# Mutating a nanobody against a DUF86 domain-containing protein

The starting design was a 113-residue nanobody that could not be placed reliably on its target, a DUF86 domain-containing protein from the Patescibacteria group.

Target sequence: MTAAKYTLATHLNHLRQFTKKQKEYQKKVSQKTFLTDEMAQDALLKSLERVLESVITISNMIIAEEDFKKPETKQNAFEILASEKVITKILSKKLEGVAGFRNILIHDYIDLNLKLAYRNAVKSMPVFDEFSKQIARHIKKS

Starting nanobody: QVQLVESGGGLVQPGRSLRLSCAASGYTLSYKIVAWYRQAPGKQRELVASIGLFDGTDYADSVKGRFTISRDNGKNTVYLQMNSLKPEDTAVYYCNVRGTGYWGQGTQVTVSS

A model of the two together, with the target as the first chain:
């Protein structure tokens, strides 16, 4: 396995670092603090965005490296990875949900439900951990 | 093609209950943020209830304790159980997948004597 696999492993390591940082922020920022402290809101949400961007980057790297056919607008990167058995279908659906949450953070910030955002951020951590696990397995098998 | 179809609206007396359904086709509602909005004549559309990607729920103050949002992934459907209905609940109710342009056409709820 070549420079491409080394580069992918480096990105996976960065994802794990970002996920660890997000978990640290979640320990420091209670739901009450998140609802009332704009600086805490920005820190936690921006850190979560960084995690999700890393997930998307890794997904696109695998699609490009493996030359998986990218469907038109009907199939996202996570669906492609699931159809190619790089990740499970259940994980793909969870990631699509988390990506939809990112779209709210980017495009609908003013209409953001902060209680729901906090709960989604906390409950998304196992999804990112499972993605890291399945990608590590993919790297080893290739 | 994505389609969201609301149903279950109607004319009811105050104090009665209705259950709204939002059924999706061409799109999977599991692990999505889905919300119910309502719009009364001459008023702005307002958020009524939402269900998060991991089934956490939140409600407008005006409906807390009376309305319950839920999701049935096997039927690809989100529900709004509306109890103890009041005339001020009269509106067209819409479901929406947050972060998308996907909206249903709405279902009319009228609460009147």
């Amino acid at each position: 396995m070549t420079a491409a696999k080394y580069t992918l492993a480096t990105h996976l390591n960065h994802l794990r670092q970002f996920t660890k940082k997000q978990k640290e922020y979640q320990k420091k920022v209670s739901q009450k603090t998140f609802l009332t402290d704009e600086m805490a809101q920005d820190a936690l949400l921006k850190s979560l965005e960084r995690v999700l961007e890393s997930v998307i980057t890794i997904s696109n790297m695998i699609i490009a490296e493996e030359d998986f056919k990218k469907p038109e607008t009907k199939q996202n990167a996570f669906e492609i990875l699931a159809s190619e058995k790089v990740i499970t279908k259940i994980l793909s659906k969870k990631l699509e949900g988390v990506a939809g949450f990112r779209n709210i953070l980017i495009h609908d910030y003013i209409d953001l439900n902060l209680k729901l955002a906090y709960r989604n951020a906390v409950k998304s951590m196992p999804v990112f951990d499972e993605f890291s696990k399945q990608i590590a397995r993919h790297i080893k098998k290739s | 093609q994505v389609q969201l179809v609301e149903s279950g609206g109607g004319l009811v007396q105050p104090g009665r209950s209705l259950r709204l359904s939002c059924a999706a086709s061409g799109y999977t509602l599991s692990y999505k943020i889905v919300a119910w909005y309502r719009q009364a004549p001459g008023k702005q559309r307002e958020l009524v209830a939402s269900i998060g990607l991991f089934d956490g729920t939140d409600y407008a103050d005006s409906v807390k304790g009376r309305f319950t949002i839920s999701r049935d992934n096997g039927k690809n459907t989100v529900y709004l159980q509306m109890n103890s209905l009041k005339p001020e609940d009269t509106a067209v109710y819409y479901c929406n997948v947050r972060g998308t342009g996907y909206w249903g056409q709405g279902t009319q709820v009228t609460v009147s004597s």

All structures and binding outcomes here were predicted by computer, and none was tested in the laboratory. Residues are numbered sequentially along each chain, not by an antibody scheme. Each mutant was built from and compared with the parent sequence, meaning the best design up to that point.

## I33F

I33 in CDR1 had no assignable contacts, since the starting pose was uncertain. With phenylalanine there, predicted affinity was essentially unchanged, and the mutation was set aside. F33 lay against target I104 and L116, but this hydrophobic contact was apparently not enough by itself.

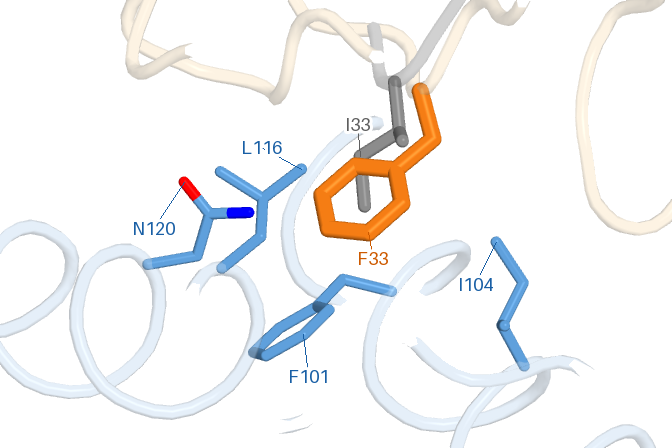
I33F beside target F101, I104, L116 and N120, with the old side chain gray, the new one orange and target residues blue. Throughout, dashed lines are the polar contacts of just the one model drawn; the text goes by what most predictions agree on, which may be fewer bonds.

## G101D

The nanobody's G101, in CDR3 and likewise without defined partners, became aspartate. The mutant scored about level with the parent sequence and was not kept. D101 found no lasting contact with the target, which probably left the added charge little to do.

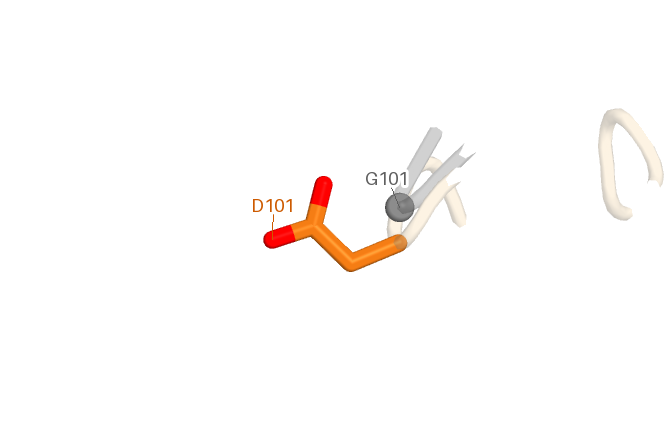
G101D, with no target residue near enough to be drawn.

## R98I

This mutation replaced a long, charged CDR3 residue, whose contacts were also unresolved, with a compact hydrophobic one. Predicted affinity rose, and R98I entered the parent sequence. I98 only grazed target I104 and L116, so the benefit may have come as much from removing a charge near those nonpolar residues as from new packing.

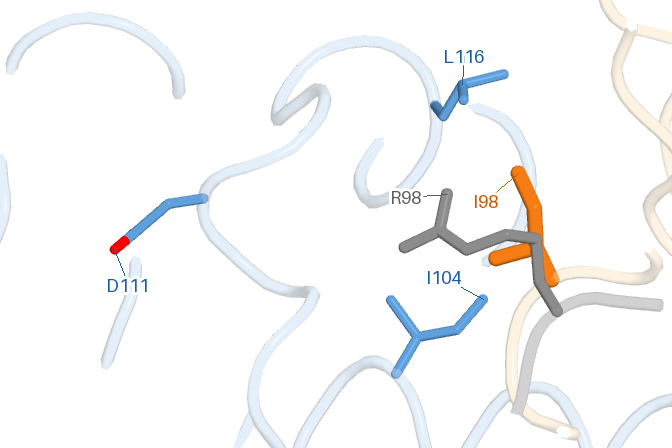
R98I with target I104, D111 and L116.

## T28D

T28 in CDR1 had no consistent partner on the target. Changing it to aspartate gave stronger predicted binding, and the mutation was carried forward. D28 formed a salt bridge with target K93. That pairing of opposite charges was the likely source of the gain, even though the nanobody's D58 lost its salt bridge to target R119.

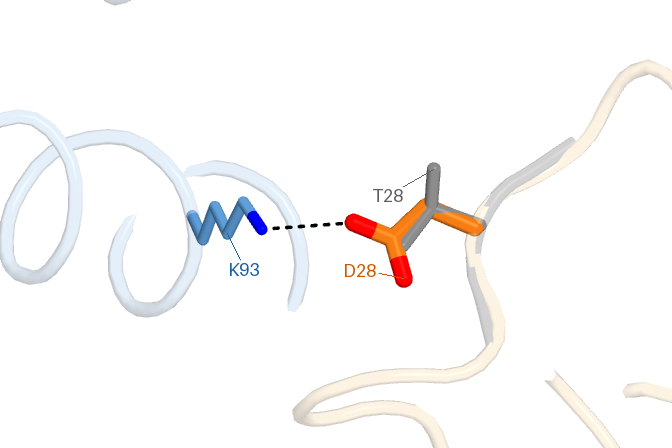
T28D with target K93.

## Y31R+I33L+D58N

In CDR1, Y31 had rested on target K93 and K94, and I33 on target F101, L116 and N120. D58 in CDR2 by now formed a salt bridge with target K115. The triple mutant scored far below the parent sequence and was discarded.

It no longer had a dependable pose. An arginine facing two target lysines could have been repelled, but the effects of the three mutations could not be separated.

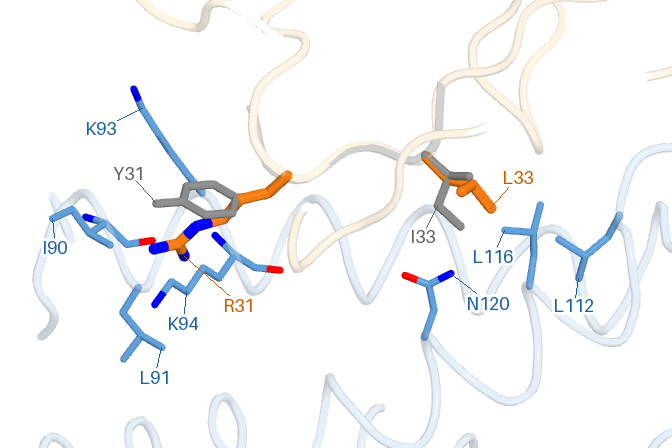
I33L and Y31R laid onto the earlier design's pose, with target residues including K93, K94, L116 and N120.

## G52L+F54E+T57W

All three positions lay in CDR2. G52 had lightly touched target N120, F54 had packed against target K94, K123 and V127, and T57 had made a backbone hydrogen bond to target R119. Predicted affinity fell, so the parent sequence stayed.

The pose shifted, with L52 meeting target R119 and N120, and W57 meeting target R119 and K123. E54 held no stable contact, and the nanobody's L53 lost its hold on target G97 and N120. Losing the aromatic ring and disturbing the loop plausibly outweighed the contacts gained.

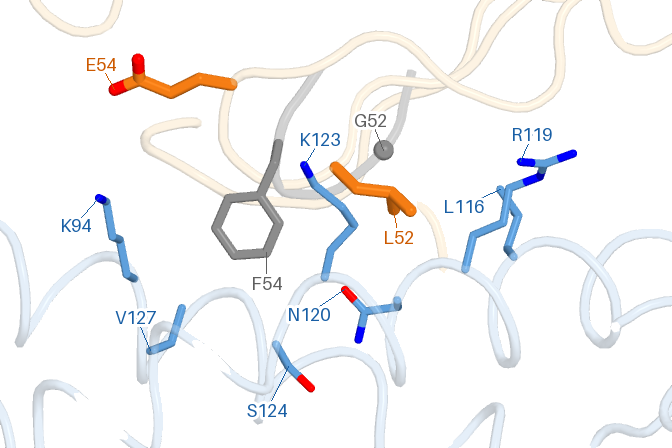
F54E and G52L, with target residues including K94, R119, N120, K123 and V127.

## Y31L+S50D+L53M

Y31 had lain along target K93 and K94. In CDR2, S50 had brushed target L116, while L53 had contacted target G97, V98, F101 and N120, with a backbone hydrogen bond to the last. Predicted binding was far weaker, and the mutant was dropped.

No reliable pose remained to explain the result. Placing a charge beside target L116 was one possible cause, and giving up the tyrosine ring was another.

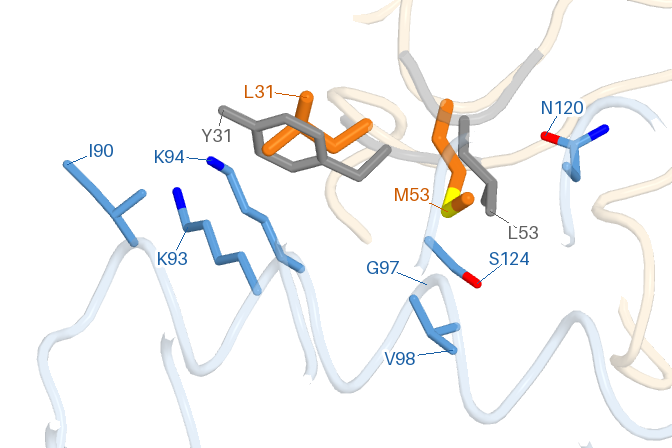
L53M and Y31L, with target residues including K93, K94, G97, V98 and N120.

## I33F+L53P+D58A

Before these mutations, I33 had touched target F101, L116 and N120. L53 had spanned target G97, V98, F101 and N120, and D58 had paired with target K115. This mutant was far superior by the score and became the parent sequence.

In a shifted pose, F33 covered target G100, F101, I104 and L116. P53 sat on target G97 and N120 without the leucine's backbone hydrogen bond, and A58 met target L116. Elsewhere on the nanobody, framework L47 gained contacts with target Y109 and L112, and F54 reached target V98.

Broader hydrophobic packing, perhaps with a loop stiffened by proline, seemed to repay the lost polar bonds. No single mutation could take the credit, and I33F alone had been neutral in the starting design.

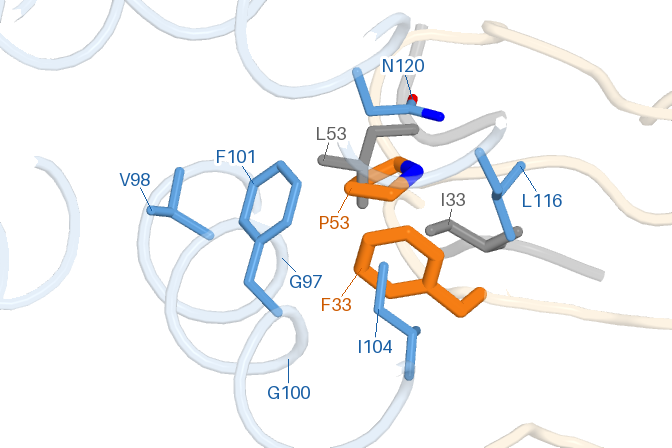
I33F and L53P with target G97, V98, G100, F101, I104, L116 and N120.

## D55L

D55 in CDR2 had made only glancing contact with target N120 and K123. With leucine in its place, predicted affinity fell sharply, so the aspartate was retained.

L55 packed against target K123 and made a backbone hydrogen bond to target N120. However, the nanobody's G56 lost its own bond to that asparagine, and its S50 left target L116. The aspartate may have helped shape the turn or complemented the nearby positive charge, roles that need little direct contact.

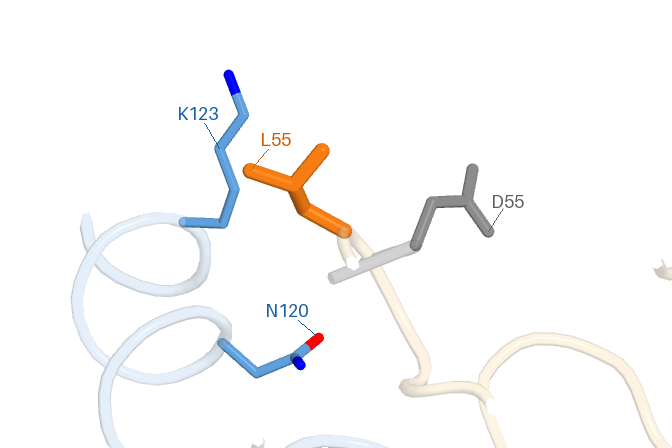
D55L with target N120 and K123.

## Y31W+S50P+G56L

Y31 had leaned on target K93 and K94, and S50 on target L116, while G56 in CDR2 had made a backbone hydrogen bond to target N120. The combination was inferior by the score and was not adopted.

W31 kept both lysine contacts, P50 touched target L112 and L116, and L56 lay against target R119, N120 and K123. Although packing was also gained elsewhere, nanobody positions 54 and 56 both lost their backbone bonds to target N120, which may have cost more.

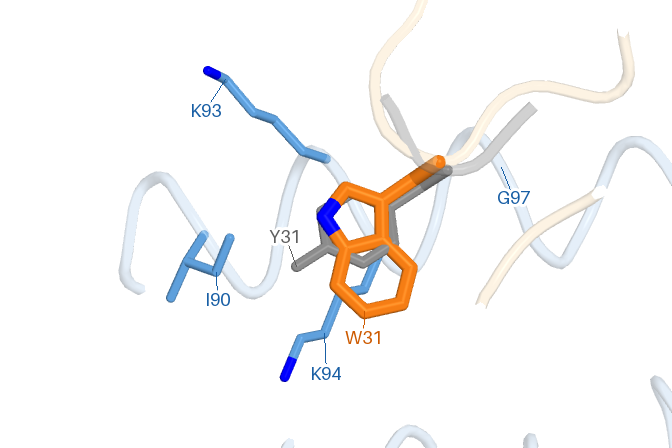
Y31W with target I90, K93, K94 and G97.

## D28S+F33L+G56D

D28 had supplied the salt bridge to target K93, F33 had covered target G100, F101, I104 and L116, and G56 had bonded to target N120. The mutant's predicted binding was much weaker, leaving the parent sequence in place.

S28 scarcely reached target K93, and L33 missed target G100. D56 contacted target R119 and formed a salt bridge with target K123, but lacked the backbone bond. The new charge pair apparently could not offset losses spread over several positions.

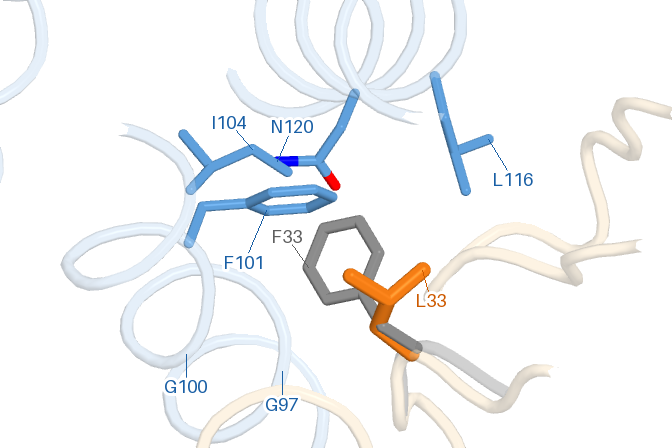
F33L with target G97, G100, F101, I104, L116 and N120.

## G56P+A58D+I98R

Here proline replaced G56, which had bonded to target N120, and two starting residues were restored. A58 had rested on target L116, and I98 on target I104. Predicted affinity fell steeply, and none of the mutations was kept.

P56 packed against target L116, R119, N120 and K123. D58 hydrogen-bonded to target N113, and R98 to the backbone of target D111. Meanwhile, the nanobody's F33 lost target G100, and its L47 lost target Y109 and L112. Trading nonpolar contacts for polar ones may have hurt, though the proline could also have been responsible.

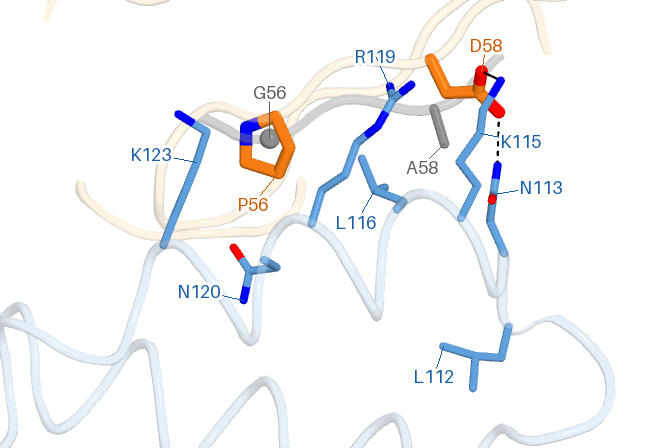
G56P and A58D, with target residues including N113, L116, R119, N120 and K123.

## G56P

The same proline was introduced alone, at the glycine whose backbone had bonded to target N120. This mutant scored far below the parent sequence and was rejected.

P56 touched target R119, N120 and K123, but the hydrogen bond was gone, as was the packing of nanobody L47 on target Y109. G56P was thus sufficient for a large loss. Proline lacks an amide hydrogen and restricts the backbone, and either property could have upset this turn.

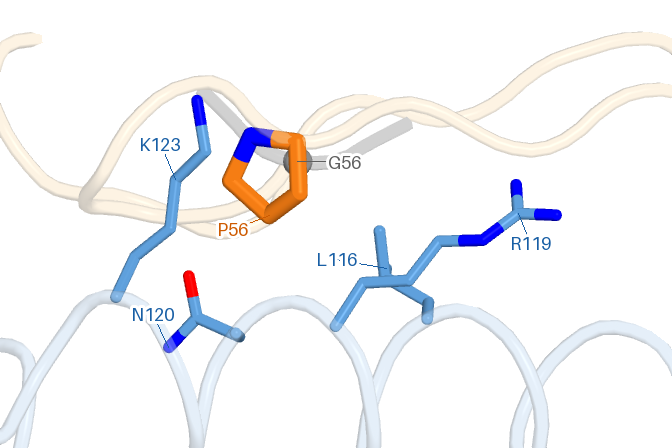
G56P with target L116, R119, N120 and K123.

## G56M

Methionine, which is flexible and retains an amide hydrogen, was next placed at G56, the backbone partner of target N120. Predicted binding was far weaker, and glycine stayed.

M56 lay on target R119 and K123, yet neither it nor the nanobody's F54 made a backbone bond to target N120. Every replacement tried at position 56 had lost the glycine's bond. This suggested that the turn needed glycine's small size or unusual backbone freedom.

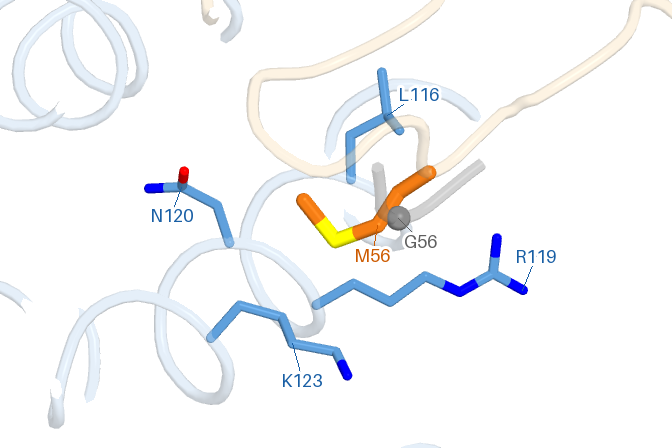
G56M with target L116, R119, N120 and K123.

## P53V

P53 in CDR2 had nestled against target G97 and N120. The valine mutant was far inferior by the score and was not carried forward.

V53 kept the contact with target G97 and made a backbone bond to target N120. The neighboring F54, however, lost both its bond and its packing to that asparagine, and nanobody L47 no longer packed against target Y109. Proline probably held the loop in a shape that suited its neighbors.

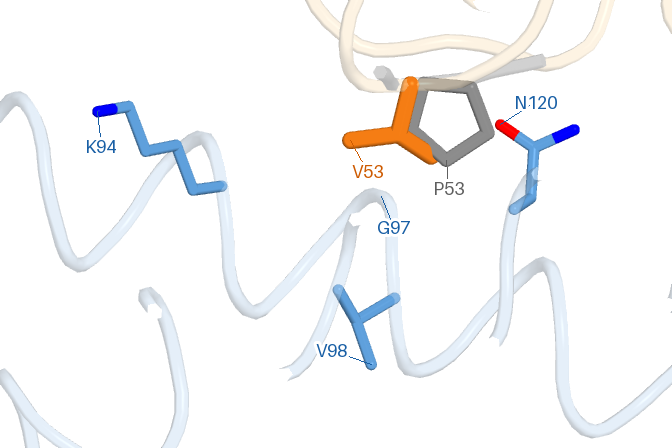
P53V with target K94, G97, V98 and N120.

## The resulting design

The best design was T28D+I33F+L53P+D58A+R98I. It scored far above the starting nanobody, and its interface was predicted with confidence.

Final nanobody: QVQLVESGGGLVQPGRSLRLSCAASGYDLSYKFVAWYRQAPGKQRELVASIGPFDGTAYADSVKGRFTISRDNGKNTVYLQMNSLKPEDTAVYYCNVIGTGYWGQGTQVTVSS

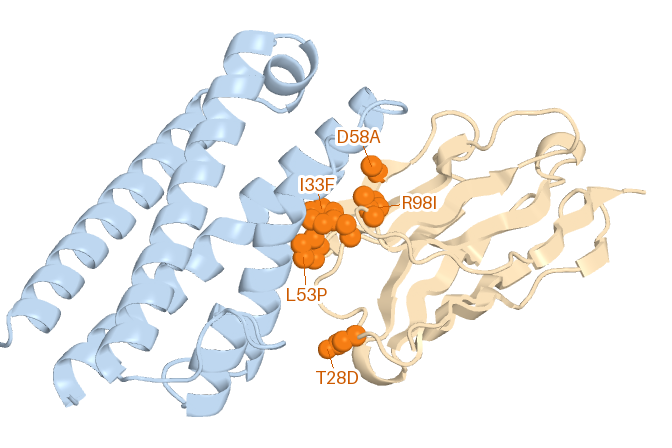
The whole final complex, with the target pale blue, the nanobody pale orange and side chains that differ from the start as orange spheres.

## What this target wanted from a binder

The predictions favored nonpolar side chains against the target's largely helical face. An aromatic F33 covered target G100, F101, I104 and L116, flanked by an aliphatic I98 and a small A58. The nanobody's framework Y37, R45 and L47 engaged Y109 in a target loop. In CDR1, an acidic D28 paired with target K93, while the ring of Y31 lay along target K93 and K94.

In CDR2, the favored arrangement was proline at 53, phenylalanine at 54, aspartate at 55 and glycine at 56. F54 packed broadly, including on target V98, K123 and V127. Backbone hydrogen bonds tied F54 and G56 to target N120, and T57 to target R119.

The clearest changes to avoid were replacements of the nanobody's P53, D55 or G56, where each single mutation tried greatly lowered predicted affinity despite creating new contacts. Replacing its Y31 or F54 also looked unfavorable, though that evidence came only from combined mutations.